# Shaping a minibinder against a PucR helix-turn-helix protein

The starting design is a 71-residue helical minibinder with no reliably predicted position on its target, the PucR C-terminal helix-turn-helix domain-containing protein from Lactobacillus sp. CBA3605. Nothing here is measured: structures and outcomes alike are computed.

Target sequence, possibly a single domain of the protein: MERQLFDQDHKQAIGTISHSLLPQLATLHRHELTTLADDCLANTDNQQLIIALYQTQGNVRQAATHLFLHRNTLLYRIDKFERCSGFNLKSMDDLVYCYLLTLAQVTN

Starting design: SDSEDKELLKELISAVAAIIEAKKQGKDEEEIEELVKEFEDLKKELEKSGKPEYQSLIESLEPIVDEPLNS

The predicted pose of the binder on its target:
């Protein structure tokens, strides 16, 4: 079976959980989630990258526009973040998790 | 290990999202039960670590899995 069908359903489900649940989890579990964030996720440039990718639903061109970067520069930063953190921000599962940890660190 | 735990946490959140979406789409009870079993398996693996921060997150997610969705 092609994984394309599961990926589309999974992406849609994650979009739903992100709008209603992630801010609540980040608020309720701020301390715990901040402890889970490593130095890569504590880096402000990486946090801005994650937020831009999340806000554009993983669209690299739009995220690059949000950050005033060329597309290739944004792809380089995604690769650098993966080498540091082990998370691939082009994967929606990885992006949502990294975004949750980012919300815990940057939201009051 | 910490990297294995991070993968399990990511998968746990994704499993909750899949359950919520399956209930909204009206998937049958057997299919939803399979997704819930995946959540329970991931929960058990995370609980082996004994870390209270994982247990706290699990406790916040369990009611969402058990809640009947009105949407």
């Amino acid at each position: 079976m092609e994984r394309q069908l599961f990926d589309q359903d999974h992406k849609q489900a994650i979009g739903t959980i992100s709008h209603s649940l992630l801010p609540q989890l980040a608020t309720l579990h701020r301390h715990e989630l901040t402890t889970l964030a490593d130095d890569c996720l504590a880096n402000t440039d990486n946090q801005q990258l994650i937020i831009a990718l999340y806000q554009t639903q993983g669209n690299v061109r739009q995220a690059a526009t949000h950050l005033f970067l060329h597309r290739n520069t944004l792809l380089y930063r995604i690769d650098k973040f993966e080498r540091c953190s082990g998370f691939n921000l082009k994967s929606m599962d990885d992006l949502v998790y990294c975004y949750l940890l980012t919300l815990a660190q940057v939201t009051n | 290990s910490d990297s294995e735990d991070k993968e399990l946490l990511k998968e746990l959140i994704s499993a909750v999202a899949a359950i919520i979406e399956a209930k909204k789409q009206g998937k049958d009870e057997e299919e939803i039960e399979e997704l819930v079993k995946e959540f329970e398996d991931l929960k058990k693996e995370l609980e082996k670590s004994g870390k209270p921060e994982y247990q706290s997150l699990i406790e916040s997610l369990e009611p969402i899995v058990d809640e009947p969705l009105n949407s």

Each design is made from the best one so far, the baseline, and compared with it. Mutations are always in the binder.

## 1. K6Y and E21K

Up, down, or flat: binding after K6Y and E21K?

Prediction: Down. Helix 1 trades a lysine for an aromatic ring and reverses a charge. Neither version has a dependable placement, so contacts cannot explain the loss or divide the blame. The starting design remains the baseline.

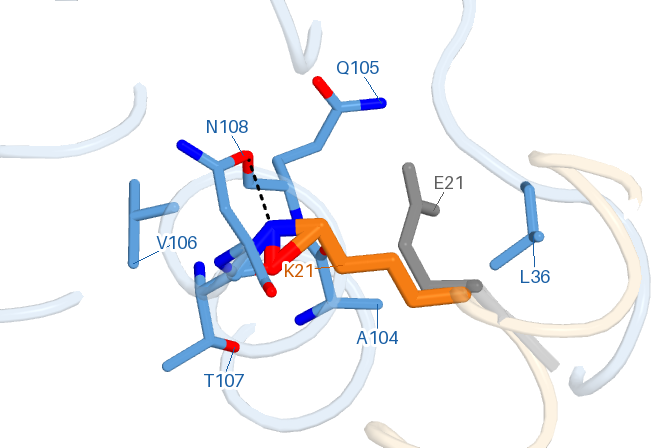
E21K near target L36 and A104 to N108, with the old binder laid onto the new pose, the old side chain gray, the new one orange and target residues blue. Only one of the repeated predictions is pictured each time, with dashes for its possible hydrogen bonds; the description keeps to bonds found in a majority of the models.

## 2. S14E

In your opinion, does S14E push affinity up or down?

Prediction: Down. A small hydroxyl side chain on helix 1 becomes a longer, negatively charged one. Charge may be unwelcome here, but with the binder still unsettled, no target partner can be identified.

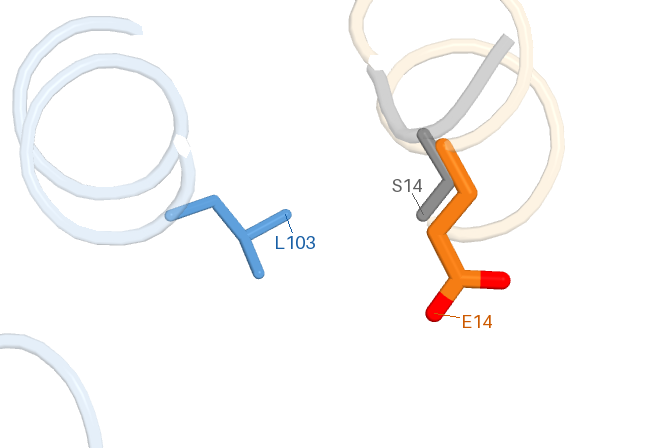
S14E near target L103, with the old binder laid onto the new pose.

## 3. A17I

Would A17I strengthen the binder's grip?

Prediction: No, it weakens the grip. Isoleucine adds branched, nonpolar bulk to helix 1. The binder still finds no convincing site, leaving the cause open.

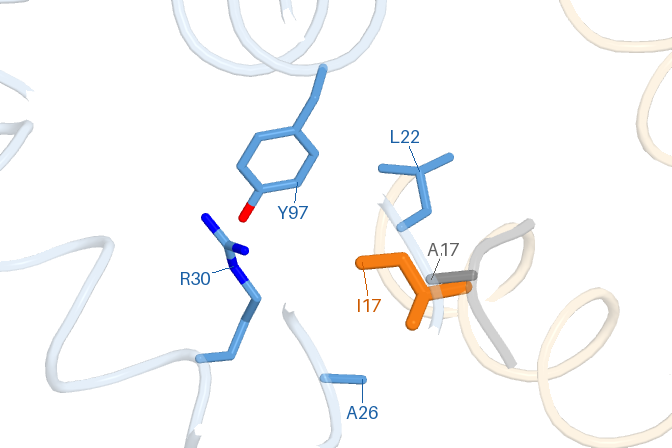
A17I near target L22, A26, R30 and Y97, with the old binder laid onto the new pose.

## 4. E53R and L57I

Do E53R and L57I hurt or help binding?

Prediction: They hurt. Helix 3 takes a charge reversal and a change in side-chain branching together. Placement remains uncertain, and their effects cannot be separated.

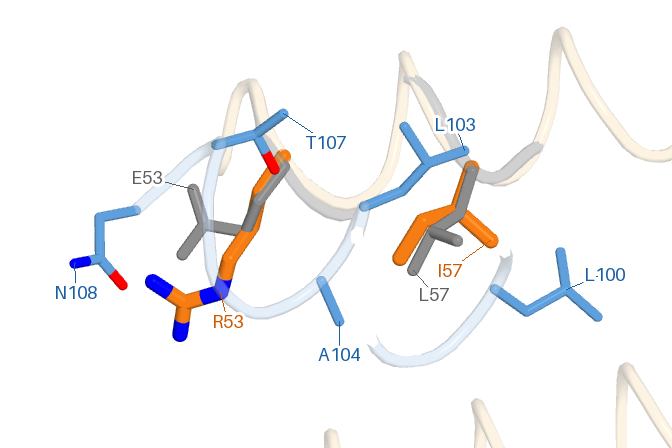
E53R and L57I near target L100, L103 and T107, with the old binder laid onto the new pose.

## 5. K6R and S60Y

Up, down, or flat: binding after K6R and S60Y?

Prediction: Down. Arginine preserves a positive charge on helix 1, while tyrosine puts a large ring on helix 3. There are no trustworthy contacts to show which matters.

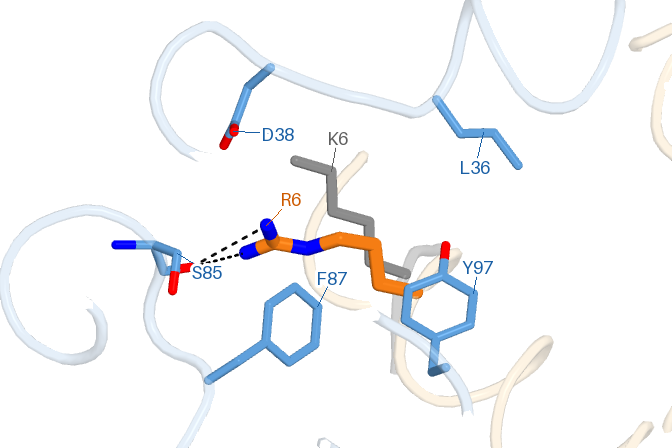
K6R with target L36, D38, S85, F87 and Y97.

## 6. S14I

Which way do you think S14I pushes affinity?

Prediction: Up, by a lot. The previously unsettled binder now takes a definite position, with its I14, on helix 1, resting against target H10, I14 and D93. Since serine and glutamate both fare worse, a nonpolar side chain here probably anchors the helix by burying surface. This design becomes the baseline.

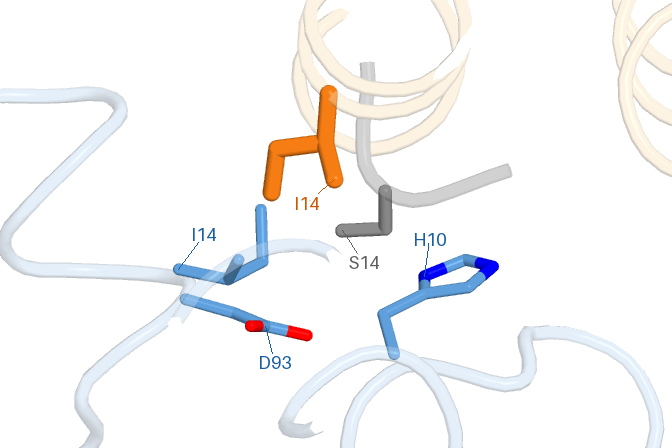
S14I with target H10, I14 and D93.

## 7. E29P and S56A

Would E29P and S56A tighten the binder's hold?

Prediction: Yes, they strengthen binding. Position 29, on helix 2, has no lasting target contact in either form, and position 56, on helix 3, only grazes target E32 before and after. Binder I14 even loses its packing against target I14.

The contacts do not explain the gain. Alanine may stabilize helix 3, or proline may stiffen the start of helix 2, but neither is tested alone. Both join the baseline.

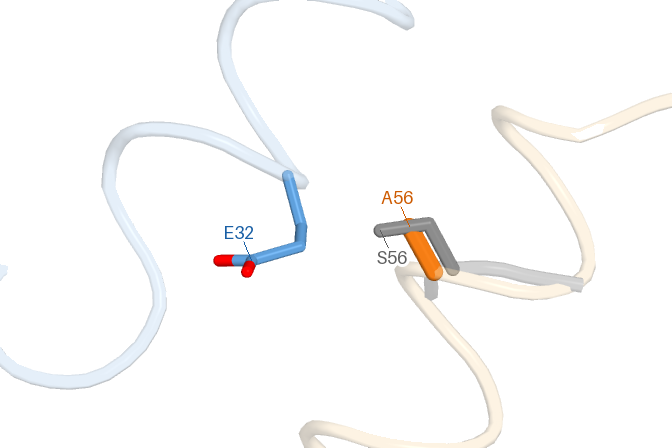
S56A with target E32.

## 8. I64M

Does I64M hurt or help binding?

Prediction: It helps. On helix 3, isoleucine lies against target H29. Methionine keeps that contact and also reaches target L25, probably because its longer, flexible chain fits this nonpolar spot. Elsewhere, binder E21 gains packing against target S18. I64M is carried forward.

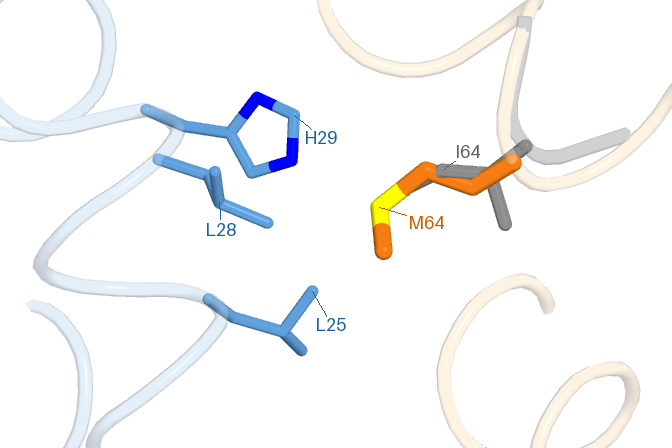
I64M with target L25, L28 and H29.

## 9. E11R

Up, down, or flat: binding after E11R?

Prediction: Essentially flat. Neither glutamate nor arginine at this helix 1 position engages the target consistently, which may be why reversing the charge matters little. The baseline stays.

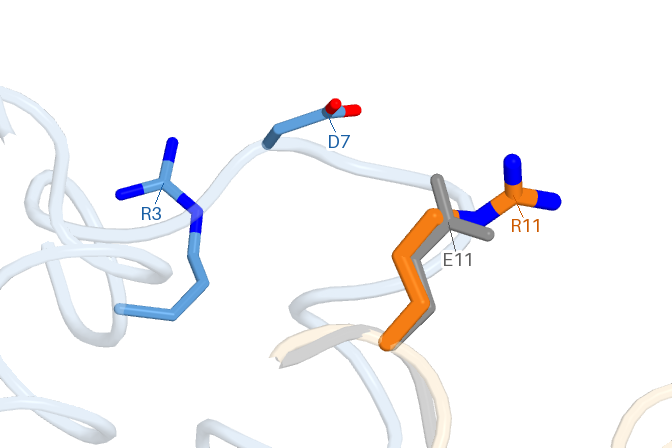
E11R with target R3 and D7.

## 10. A17G

Would you expect A17G to push affinity up or down?

Prediction: Down, sharply. Both residues only brush target L21, yet the binder shifts. Its E21 loses packing and hydrogen bonding to target S18, and new packing of binder I13 on target L100 and binder S60 on target H29 does not compensate. Glycine may loosen helix 1. Isoleucine also fares worse than alanine in the starting design, suggesting a need for a small, helix-favoring residue.

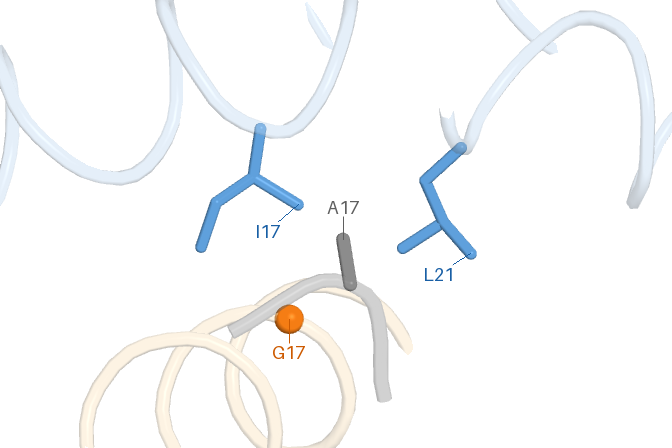
A17G with target I17 and L21.

## 11. E62Q

Would E62Q strengthen the grip?

Prediction: No, binding stays roughly where it is. This helix 3 position makes no persistent target contact, charged or neutral. Binder I13 picks up target L100 and binder I14 regains target I14, without a clear benefit. The mutation is not kept.

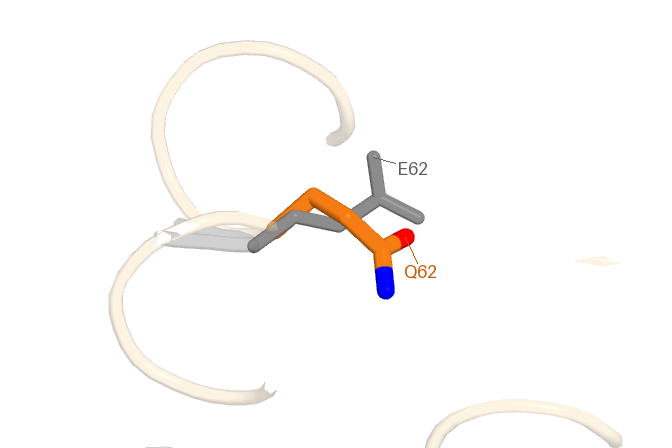
E62Q, with no target residue close enough to draw.

## 12. K10R

Does K10R hurt or help binding?

Prediction: It hurts badly. From helix 1, both lysine and arginine lie against target F87, D94 and Y97 and form a salt bridge with D94. Binder E21 loses packing against target S18, but the contacts hardly explain so large a drop. Arginine's broad, flat tip may fit less comfortably despite carrying the same charge.

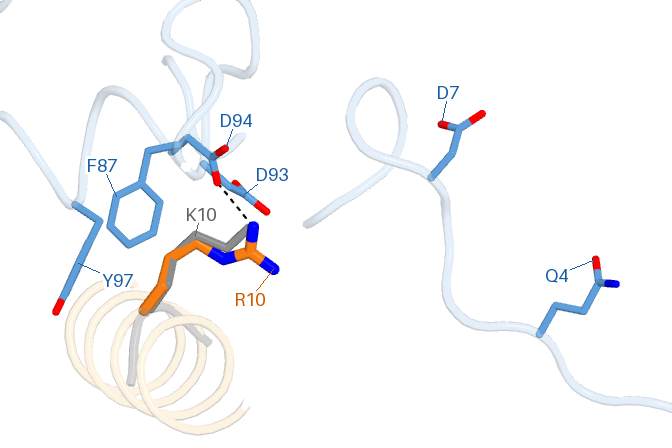
K10R with target F87, D93, D94 and Y97.

## 13. L9F and A17G

Up, down, or flat: binding after L9F and A17G?

Prediction: Far down. On helix 1, position 9 leaves target L36 for L33, Y97 and L100, while position 17 moves from grazing target L21 to grazing A13, T16 and I17. As the binder repositions, its V16, I20 and E21 meet target L21, T16 and Q12, respectively.

Meanwhile, binder K6 loses its hydrogen bond to the target S85 backbone, and binder K10 and I13 come off target F87 and Y97, respectively. A17G is already very costly alone, so phenylalanine's share is unknown.

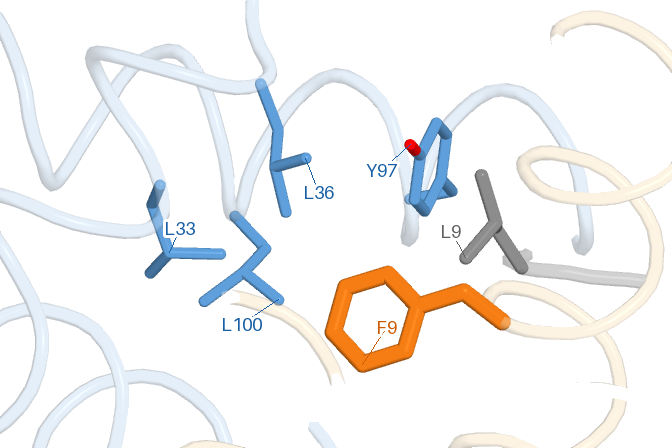
L9F with target L33, L36, Y97 and L100.

## 14. S60T

What is your view: does S60T push affinity up or down?

Prediction: Down, steeply. Serine on helix 3 hydrogen-bonds to target H29 and rests against target E32. Threonine keeps the bond but packs against H29 instead. The binder moves, its L9 losing target L36 and its E21 losing a hydrogen bond to target S18 and packing against target L21. The extra methyl group may crowd a tight site.

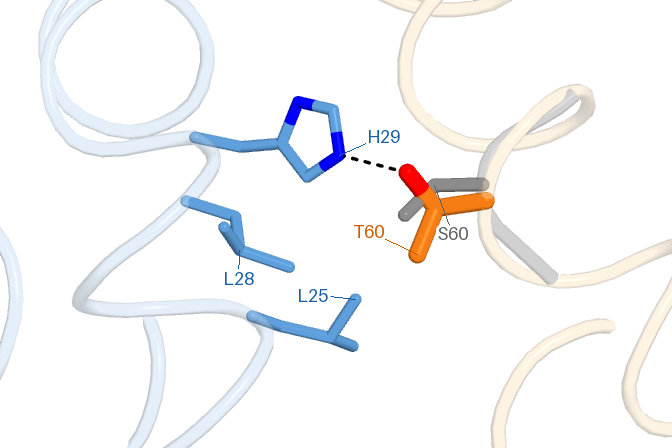
S60T near target L25, L28 and H29, with the old binder laid onto the new pose.

## 15. Q25M

Would Q25M give the binder a firmer grip?

Prediction: No, binding is about the same. Glutamine at the end of helix 1 just skims target T16, and methionine finds no regular partner. The position seems too peripheral for a nonpolar chain to help, and the baseline keeps Q25.

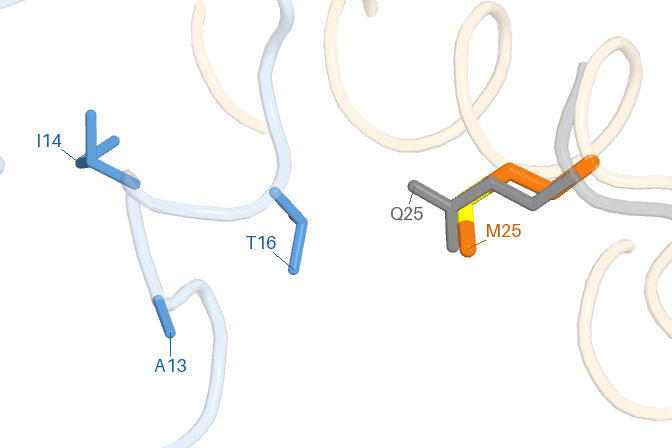
Q25M with target A13, I14 and T16.

## 16. E11P

Does E11P hurt or help binding?

Prediction: It hurts greatly. Neither residue holds a target contact, but binder K6 loses its hydrogen bond to the target S85 backbone, and binder E21 loses packing against target S18 and L21, although binder I14 regains target I14. Since arginine is tolerated here, the likely cause is proline distorting helix 1: it lacks the backbone NH that a helix needs midway along.

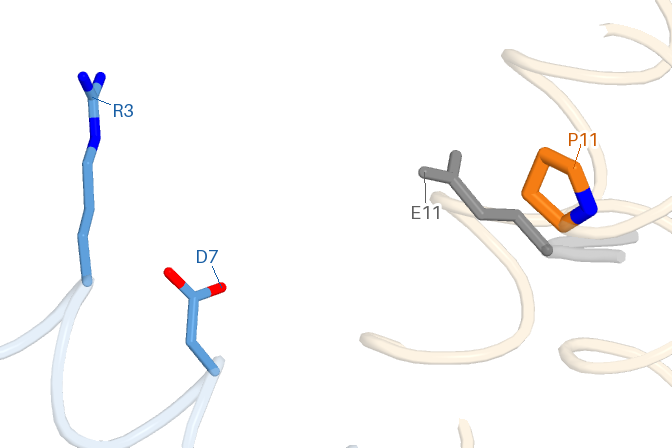
E11P with target R3 and D7.

## 17. I14E and E21A

Up, down, or flat: binding after I14E and E21A?

Prediction: Far down. In the baseline, binder I14 sits against target D93 and V96, while binder E21 packs against target I17, S18 and L21 and hydrogen-bonds to the side chain and backbone of S18. With both helix 1 residues changed, the binder no longer docks reliably. Glutamate may repel target D93, and alanine cannot make those hydrogen bonds, but their separate costs are unknown.

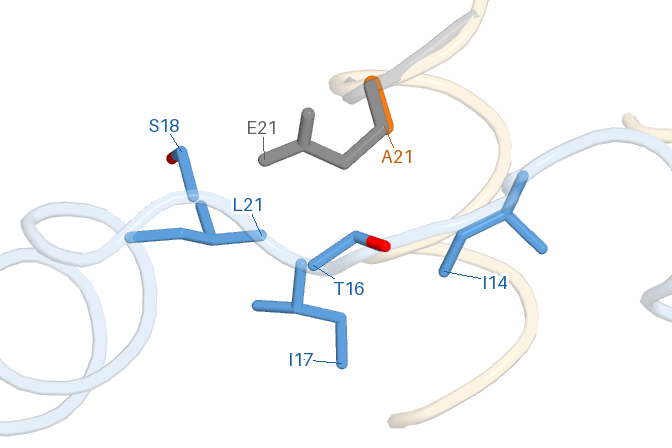
E21A near target I17, S18 and L21, with the variant laid onto the earlier design's pose.

## 18. L57I

Do you think L57I pushes affinity up or down?

Prediction: Down, by a wide margin. Leucine on helix 3 packs against target E32, whereas isoleucine only lightly meets E32 and L36. The binder shifts, its K6 and K10 lose target F87, and K6 loses its hydrogen bond to the target S85 backbone. Branching closer to the backbone probably changes how helix 3 sits, taking helix 1 with it.

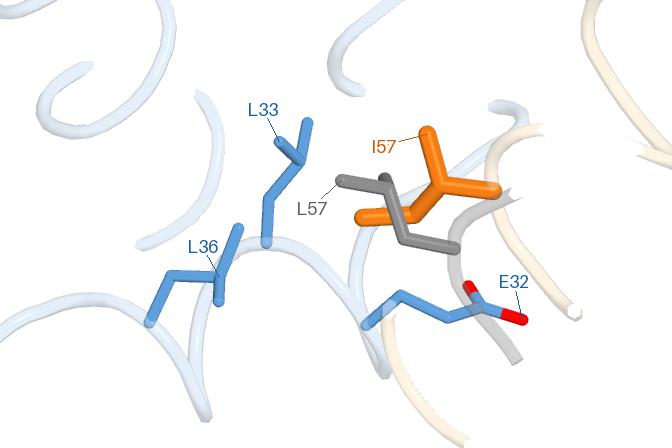
L57I with target E32, L33 and L36.

## What this target wants

The overall best is design 8, which carries S14I, E29P, S56A and I64M. It has a confidently modelled interface and is predicted to bind far better than the start.

Final sequence: SDSEDKELLKELIIAVAAIIEAKKQGKDPEEIEELVKEFEDLKKELEKSGKPEYQALIESLEPMVDEPLNS

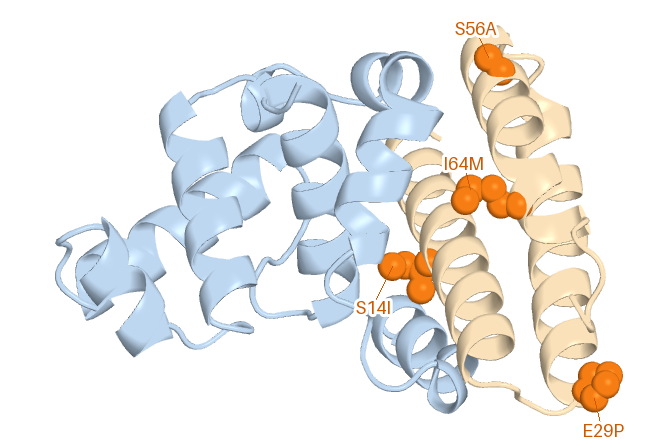
The whole final complex, with the target pale blue, the binder pale orange and side chains that differ from the start as orange spheres.

The predictions favor an interface carried by binder helices 1 and 3. On helix 1, they favor nonpolar isoleucine at 14, small alanine at 17, and lysine over arginine at 10, beside target D94. Binder K6 forms a salt bridge with target D38, and binder E21 hydrogen-bonds to target S18, though neither is tested alone. Nonpolar binder L9, I13 and I20 cover target L36, Y97 and L21, respectively.

On helix 3, the predictions favor leucine at 57 against target E32, a compact serine at 60 bonding to target H29, and flexible methionine at 64 reaching target L25. Binder E53, Y54 and L61 add packing against target T35, L36 and H29, respectively. Binder P29 and A56 are favored as a pair.

The predictions argue against glutamate at binder position 14, glycine or proline within helix 1, and even conservative swaps at 10, 57 and 60. At those closely fitted sites, side-chain shape appears to matter even when charge and polarity are preserved.